# A nanobody against bacterial S-adenosylmethionine decarboxylase

The target is a bacterial S-adenosylmethionine decarboxylase proenzyme: MKAIGTHLVVDAWESPAELLNDPECIRGALMDAVSVGGATLIDLCVHQFSPHGVTATATLAESHIALHTWPEHGYFAADLFFCGAGNPRKALEFLTQVLQAKQAKITTLTRGFEPMARPEDSSRWRPESQAVPAG

The starting nanobody, numbered sequentially rather than by an antibody scheme, is: EVQLVESGGGLVQAGGSLRLSCAASGRTVSKYDMGWFRQAPGKERTFVARIYKANGFTYYADSVKGRFTISRDNAKNTVYLQMNSLKPEDTAIYYCAAREYVGRTRAKYYWGQGTQVTVSS

Folding the sequences together gives this model.
Amino acid sequence: MKAIGTHLVVDAWESPAELLNDPECIRGALMDAVSVGGATLIDLCVHQFSPHGVTATATLAESHIALHTWPEHGYFAADLFFCGAGNPRKALEFLTQVLQAKQAKITTLTRGFEPMARPEDSSRWRPESQAVPAG
Amino acid sequence: EVQLVESGGGLVQAGGSLRLSCAASGRTVSKYDMGWFRQAPGKERTFVARIYKANGFTYYADSVKGRFTISRDNAKNTVYLQMNSLKPEDTAIYYCAAREYVGRTRAKYYWGQGTQVTVSS
């Protein structure tokens, strides 16, 4: 099985609301996280919601970083997908530090071109499942 | 427009210490992410340290982590770089920088003229 990249999914807690609701801060944090991770920034979109919350997406030569904040909960969710050279864990560590999260949960996902044809134990959406994803 | 003037460079023996200062005028350092960069002869300018305006978070290049400390004094409108345990490879022109964002995807940097640091073995 060949992996095509590293995909980190992140929950971060206890970040100051004023940082999470500041689009300029989020933009700067993402620009620097890309540099720290050794990636190349192609484009960056940052959108502030009313009454609070920021969504940002960074397109990289190496795939992407996406981030959503809930300032009212001191929480942000992010995903970092690097399909080439680079260090997504270093980028993530920088991001949690600059946004001052006191706790984080990191889940690493394997991505690849080959379907799961092997007998592997996995919690997944296989067609035989009747579960419907929450909406 | 912010103007930056570095000082405190000089010649120092390996293992020694030096403190660089960056005096700002025209605008307050508190409005910028402030940083230090360096340029060795024949090389490109490289990042050394940054202090963020939003939260005071400091970040360092791996080559200087644990030896250099960036700080700021808003009352004096000045940023410092304390350099300890200096090595010959730290020899460079050191530049102070102020960074602000323009538009959605770009940052603008304001640079000082630089101060020479030379570390002899």

The site is mostly helical, with acidic E24 and D32 close to a largely hydrophobic patch formed by V36, F94 and V98. From the nanobody's CDR2, Y52, F57 and Y59 cover that patch, while R50 and K53 form salt bridges with D32 and E24, respectively. From CDR3, R99 also pairs with D32, and Y101 lies along the target's E24, R27, G28 and M31. Framework residue D62 reaches the target's K90.

None of these nanobodies has been made or assayed, so the structures and binding effects are all computed. Each step applies one or more swaps to the baseline, the best design up to that point.

## CDR2 beside V98

F57->M leaves predicted binding about the same. The phenylalanine rests against the target's Q97 and V98, whereas methionine keeps V98 and reaches toward L19 and C25. The nanobody's Y59 picks up Q97 and V98, and its K65 hydrogen-bonds to Q97. A flexible hydrophobic side chain seems an adequate substitute, with neighbors covering what it vacates, but the baseline keeps F57.

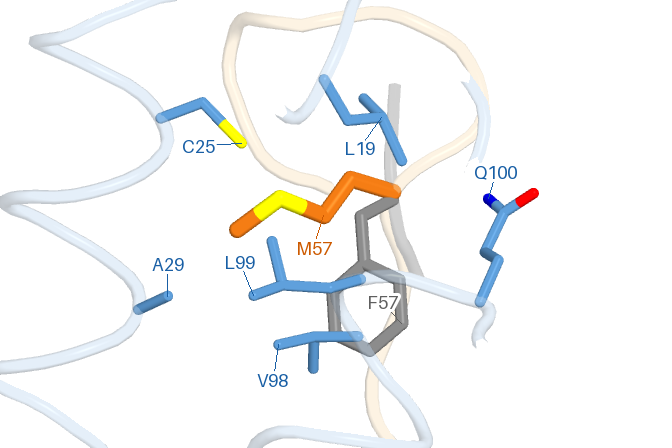
F57->M near the target's L19, C25 and V98, with the old binder laid onto the new pose and, as in all close-ups, the old side chain gray, the new one orange and target residues blue. The close-ups each come from a single predicted structure, whose polar contacts are dashed; the discussion ignores those that don't recur across predictions.

## CDR3 over M31

R106->E + A107->P gives a better predicted binder. Both original residues only graze the target's M31. Afterward, E106 has no lasting target contact, while P107 settles against the methionine. Proline offers a small nonpolar ring and restricts the backbone, which could suit this spot, though the charge reversal at 106 may also contribute. Both swaps enter the baseline.

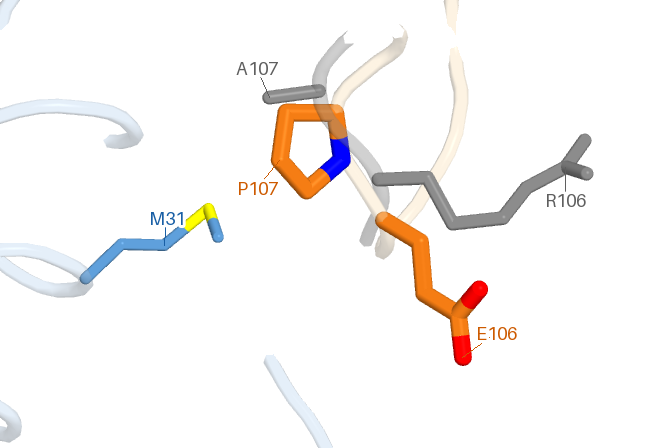
R106->E + A107->P beside the target's M31.

P107->W is predicted to impair binding. Tryptophan keeps proline's contact with M31 and extends to the target's G28, but the nanobody's Y101 loses G28 and its A54 loses C25. The large ring may be displacing a neighbor that already fits well.

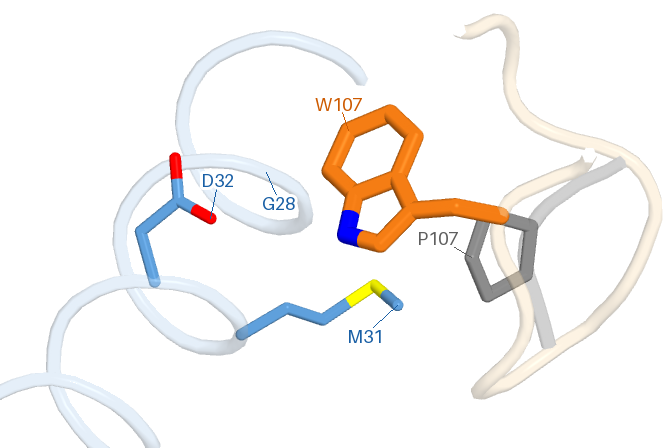
P107->W with the target's G28, M31 and D32.

P107->E also makes a poorer predicted binder. Glutamate still lies against M31, and the nanobody's T105 gains contact with the target's L44, but the new carboxylate sits close to the target's D32, where repulsion is likely. Taken with the tryptophan result, this suggests a preference for something compact and uncharged, or for proline's backbone constraint. P107 stays.

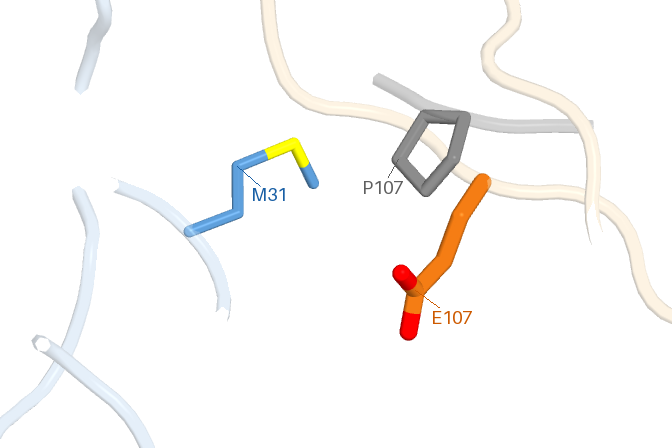
P107->E beside the target's M31.

## CDR2 between D32 and L19

Y52->W + N55->Q is predicted to impair binding severely. Y52 hydrogen-bonds to the target's D32 while lying against D32, F94 and V98. Tryptophan keeps only V98 of these and shifts toward C25, G28 and A29. At 55, asparagine touches the target's L19 and Q100 and hydrogen-bonds to the V98 backbone, whereas the longer glutamine keeps L19 and bonds to E18 instead. The nanobody's A54 also leaves C25. Losing a tyrosine that serves both the acid and the hydrophobic patch is a plausible cause, but the swaps cannot be separated, and neither is kept.

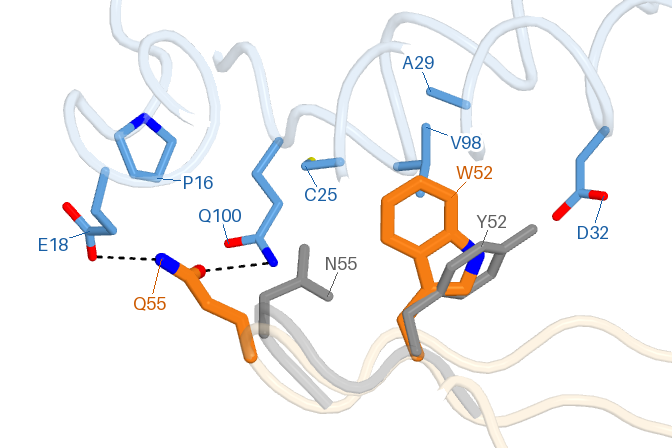
Y52->W + N55->Q among target residues including E18, C25, D32 and V98.

## Around R27 and D32

R104->S makes no appreciable difference to predicted binding. The arginine only skims the target's R27, and with serine there is a backbone hydrogen bond to that residue. The long, charged side chain appears dispensable, but removing it brings no clear gain, so R104 remains.

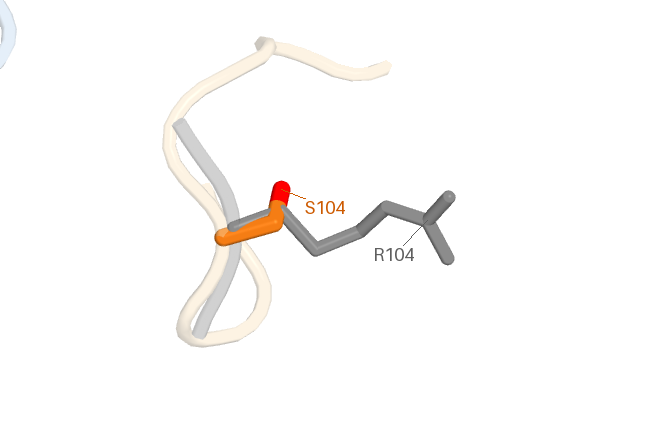
R104->S, with no target residue close enough to be drawn.

With R99->G, the nanobody becomes a far poorer predicted binder. Glycine gives up the salt bridge to the target's D32 and makes no steady contact of its own. The nanobody's Y101 now hydrogen-bonds to D32, but in CDR2, K53 loses E24 and A54 loses C25. Those losses in another loop suggest that R99 helps set how the whole nanobody sits. The swap is dropped.

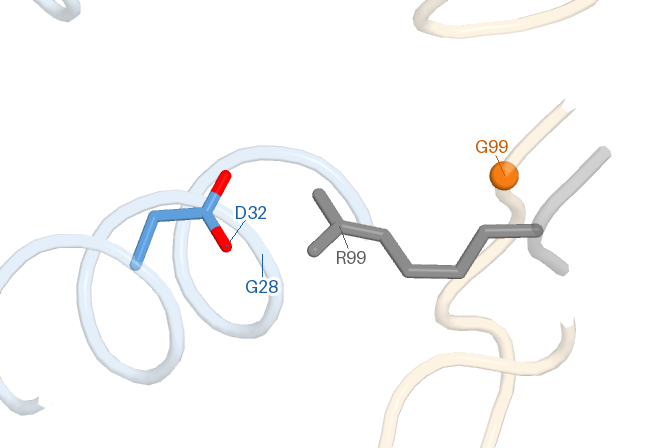
R99->G with the target's G28 and D32.

R50->D + R104->Q likewise yields a much poorer predicted binder and is set aside. In the baseline, R50 pairs with the target's D32 and R104 just brushes R27. The variant cannot be placed reliably, so its contacts are unknown. Since position 104 tolerates serine, suspicion falls on putting an acid where a positive charge faced D32, although R50->D is not tried alone.

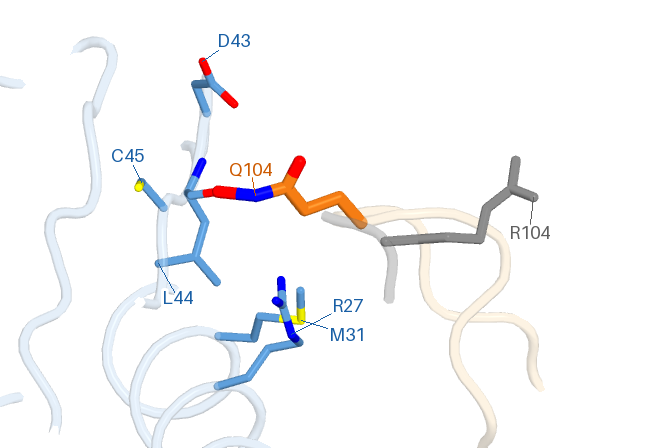
R104->Q near the target's R27, M31, D43, L44 and C45.

## CDR2 along L19 and F94

N55->L is essentially neutral for predicted binding. Leucine gives up the hydrogen bond to the target's V98 backbone and the contact with Q100, and lies against P16, E18 and L19. The nanobody's Y52 also stops pressing against D32, and A54 leaves C25. New nonpolar contact may offset these losses, and the backbone hydrogen bond is apparently not essential. The baseline retains N55.

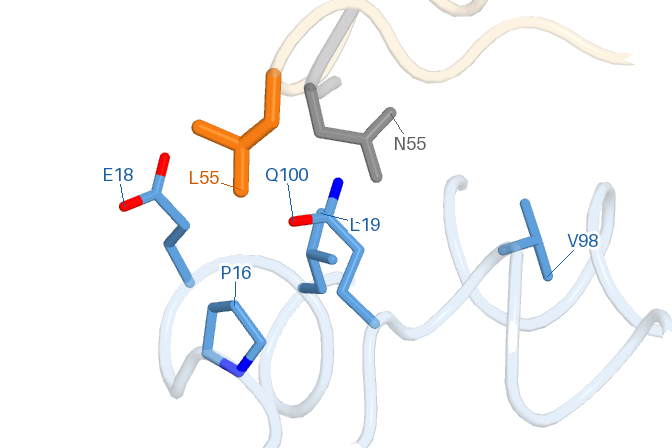
N55->L with the target's P16, E18, L19, V98 and Q100.

The swap Y59->D is predicted to impair binding and is not adopted. Tyrosine spans the target's V36 and F94, but aspartate reaches only F94. Other nanobody residues adjust: R50 presses closer to D32, F57 gains F94 and Y101 hydrogen-bonds to the G28 backbone, while A54 loses C25 and N55 loses L19. A short, charged side chain is probably a poor cover for this hydrophobic surface.

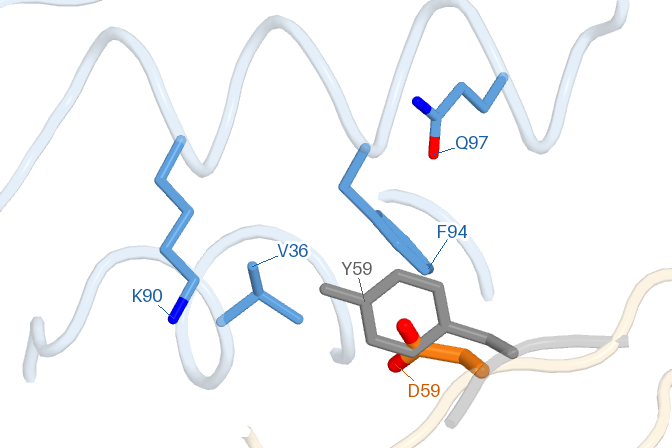
Y59->D with the target's V36, K90, F94 and Q97.

K53->Y + Y59->I produces a far poorer predicted binder. At 53, the salt bridge to the target's E24 gives way to a hydrogen bond with D22. Isoleucine at 59, like aspartate, touches F94 but misses V36, and the nanobody's D62 loses its salt bridge to K90. Lost charge pairing and shorter reach could both matter, and the baseline takes neither swap.

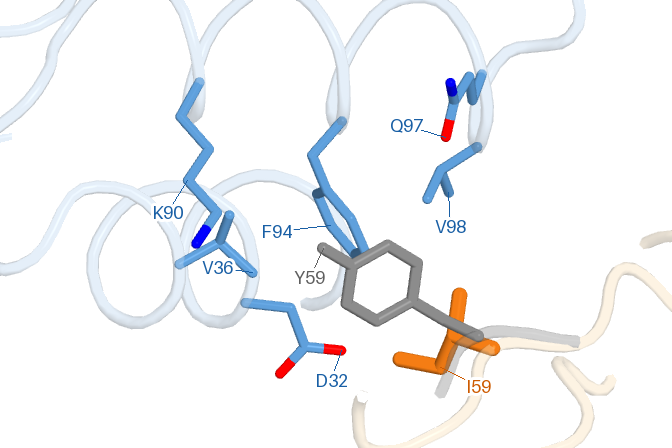
Y59->I among target residues including V36, K90 and F94.

## The span from D32 to V98

N55->I + R99->N is predicted to impair binding greatly, so the baseline stands. The pair removes the side chains that bond to the target's V98 backbone and to D32, and no dependable pose emerges. Because position 55 accepts leucine while 99 does not tolerate glycine, the missing arginine is the likelier cause, though isoleucine's branching could add to it.

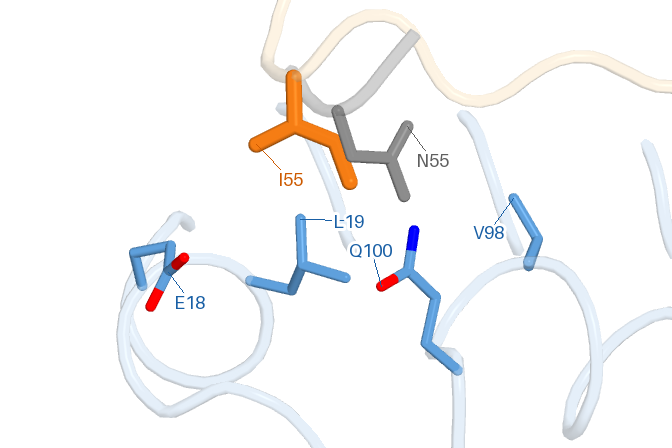
N55->I near the target's E18, L19, V98 and Q100.

F57->H makes a much poorer predicted binder and is discarded. Histidine meets the same target residues as phenylalanine, Q97 and V98, while farther off the nanobody's K53 loses its salt bridge to E24. The local contacts do little to explain so large a drop. Given that methionine is tolerated, hydrophobicity may matter more here than a ring, and histidine may be too polar.

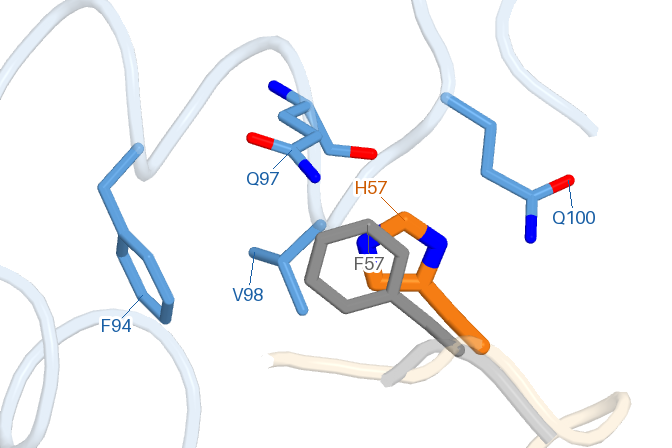
F57->H with the target's F94, Q97, V98 and Q100.

## CDR3 from its base to the R27 side

Y109->N is predicted to improve binding. Neither tyrosine nor asparagine has a persistent contact with the target, so the interface offers no direct explanation. An effect on the shape of CDR3 is possible, but that is conjecture. N109 joins the baseline.

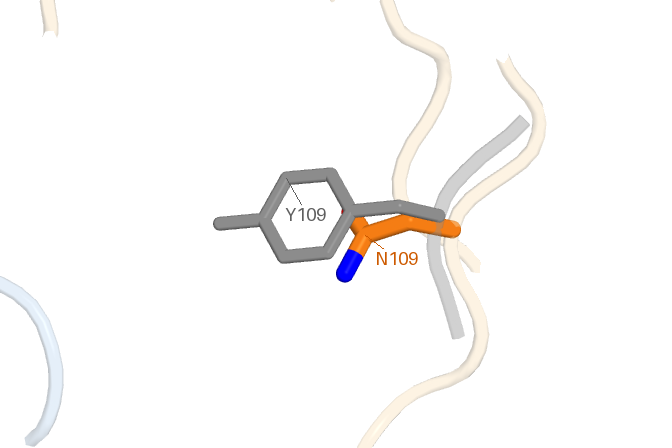
Y109->N, with no target residue near enough to be shown.

T105->S gives a better predicted binder. In the baseline, threonine lightly touches the target's R27, D43 and L44, and serine brushes only R27. No new contact accounts for the gain. Removing the methyl group while keeping the hydroxyl may let the loop settle more easily. S105 is carried forward.

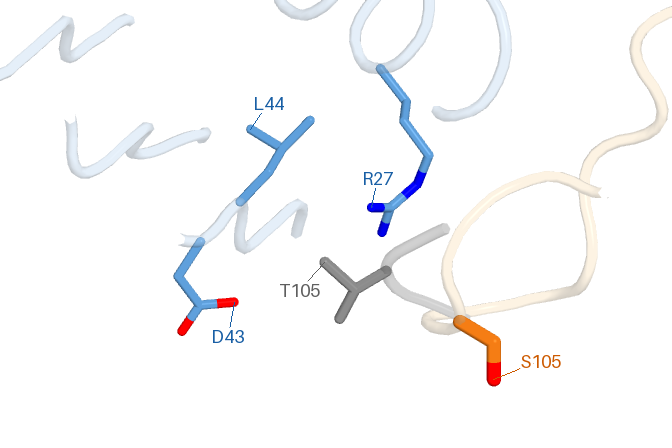
T105->S with the target's R27, D43 and L44.

R99->N + G103->F results in a far poorer predicted binder and is not kept. Beforehand, R99 pairs with the target's D32 and G103 sits at the fringe of R27. Afterward, there is no trustworthy pose to inspect. Asparagine cannot supply the salt bridge, and replacing glycine with a bulky ring could also distort the loop, but their shares are unknown.

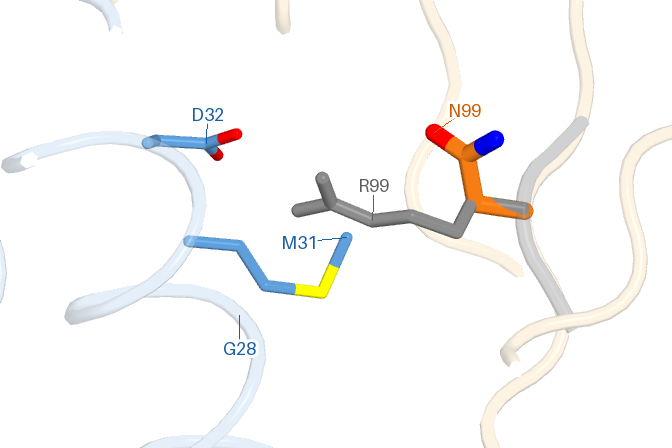
R99->N near the target's G28, M31 and D32, with the variant laid onto the earlier design's pose.

R99->K is predicted to impair binding drastically. Lysine preserves the positive charge that arginine presents to the target's D32, yet the variant has no reliable placement. Charge alone therefore seems insufficient. Arginine's longer reach and flat guanidinium group, which can engage both carboxylate oxygens, would explain why every replacement tried here fares badly. R99 stays.

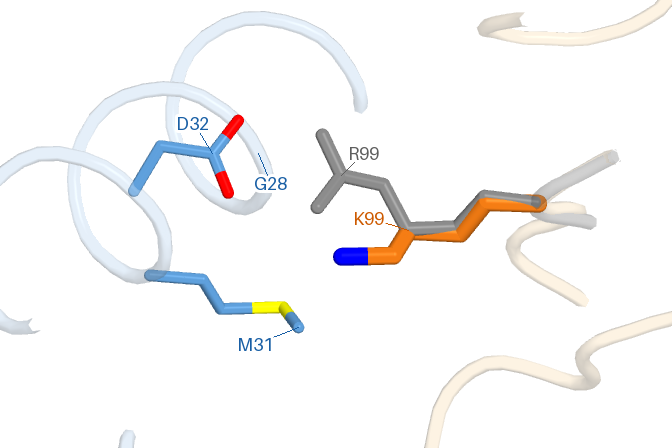
R99->K near the target's G28, M31 and D32, with the variant overlaid on the earlier design's pose.

## The Q97 and D43 edges

F57->Y + S105->N is a poorer predicted binder. Tyrosine keeps the contacts that F57 now makes with the target's F94, Q97 and V98, and adds a hydrogen bond to Q97. Where S105 only grazes R27, asparagine lies against the target's D43 and hydrogen-bonds to it and to the L44 backbone. The added contacts do not explain the decline. Extra polarity at 57 or extra bulk at 105 would each fit the earlier steps, and neither swap is retained.

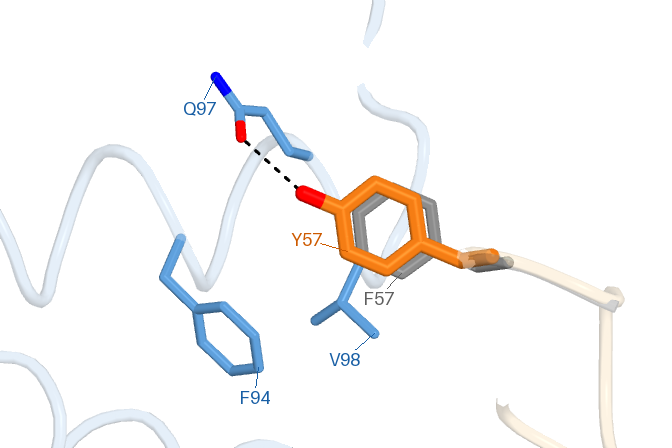
F57->Y with the target's F94, Q97 and V98.

## What the target wants

The best design carries T105->S + R106->E + A107->P + Y109->N. It is a far better predicted binder than the start, and its interface is modelled with confidence.

Its sequence is: EVQLVESGGGLVQAGGSLRLSCAASGRTVSKYDMGWFRQAPGKERTFVARIYKANGFTYYADSVKGRFTISRDNAKNTVYLQMNSLKPEDTAIYYCAAREYVGRSEPKNYWGQGTQVTVSS

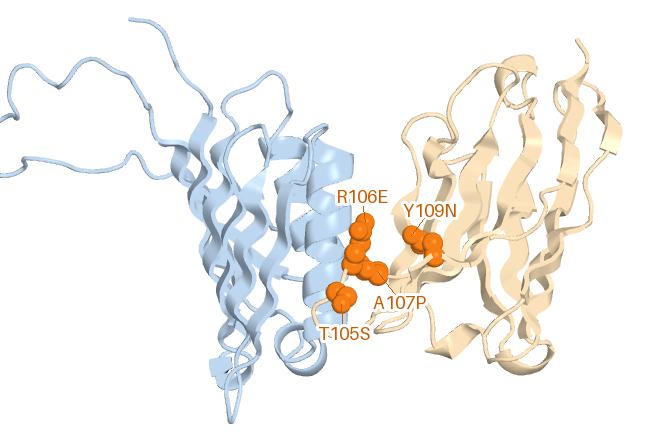
The whole final complex, with the target pale blue, the nanobody pale orange and side chains that differ from the start as orange spheres.

The predictions favor an interface organized around the target's D32. The clearest requirement is arginine at nanobody position 99, where even lysine falls far short. R50 and Y52 also engage D32, and K53 pairs with E24. All three look worth keeping, although each is changed only alongside another swap. Y101 and D62 hold contacts in the model but are never varied.

Over the target's V36, F94 and V98, the predictions favor substantial, mostly hydrophobic side chains: phenylalanine or methionine at 57, and a tyrosine at 59 that reaches both V36 and F94. Histidine at 57 and aspartate at 59 are best avoided. Position 55 accepts asparagine or leucine.

Along the rest of CDR3, the favored residues are proline at 107 against the target's M31, in the company of E106, with serine at 105 and asparagine at 109. Position 104 takes arginine or serine about equally well. The predictions argue against bulk at 107, against acids close to D32, and against assuming that extra hydrogen bonds at the rim make a better binder.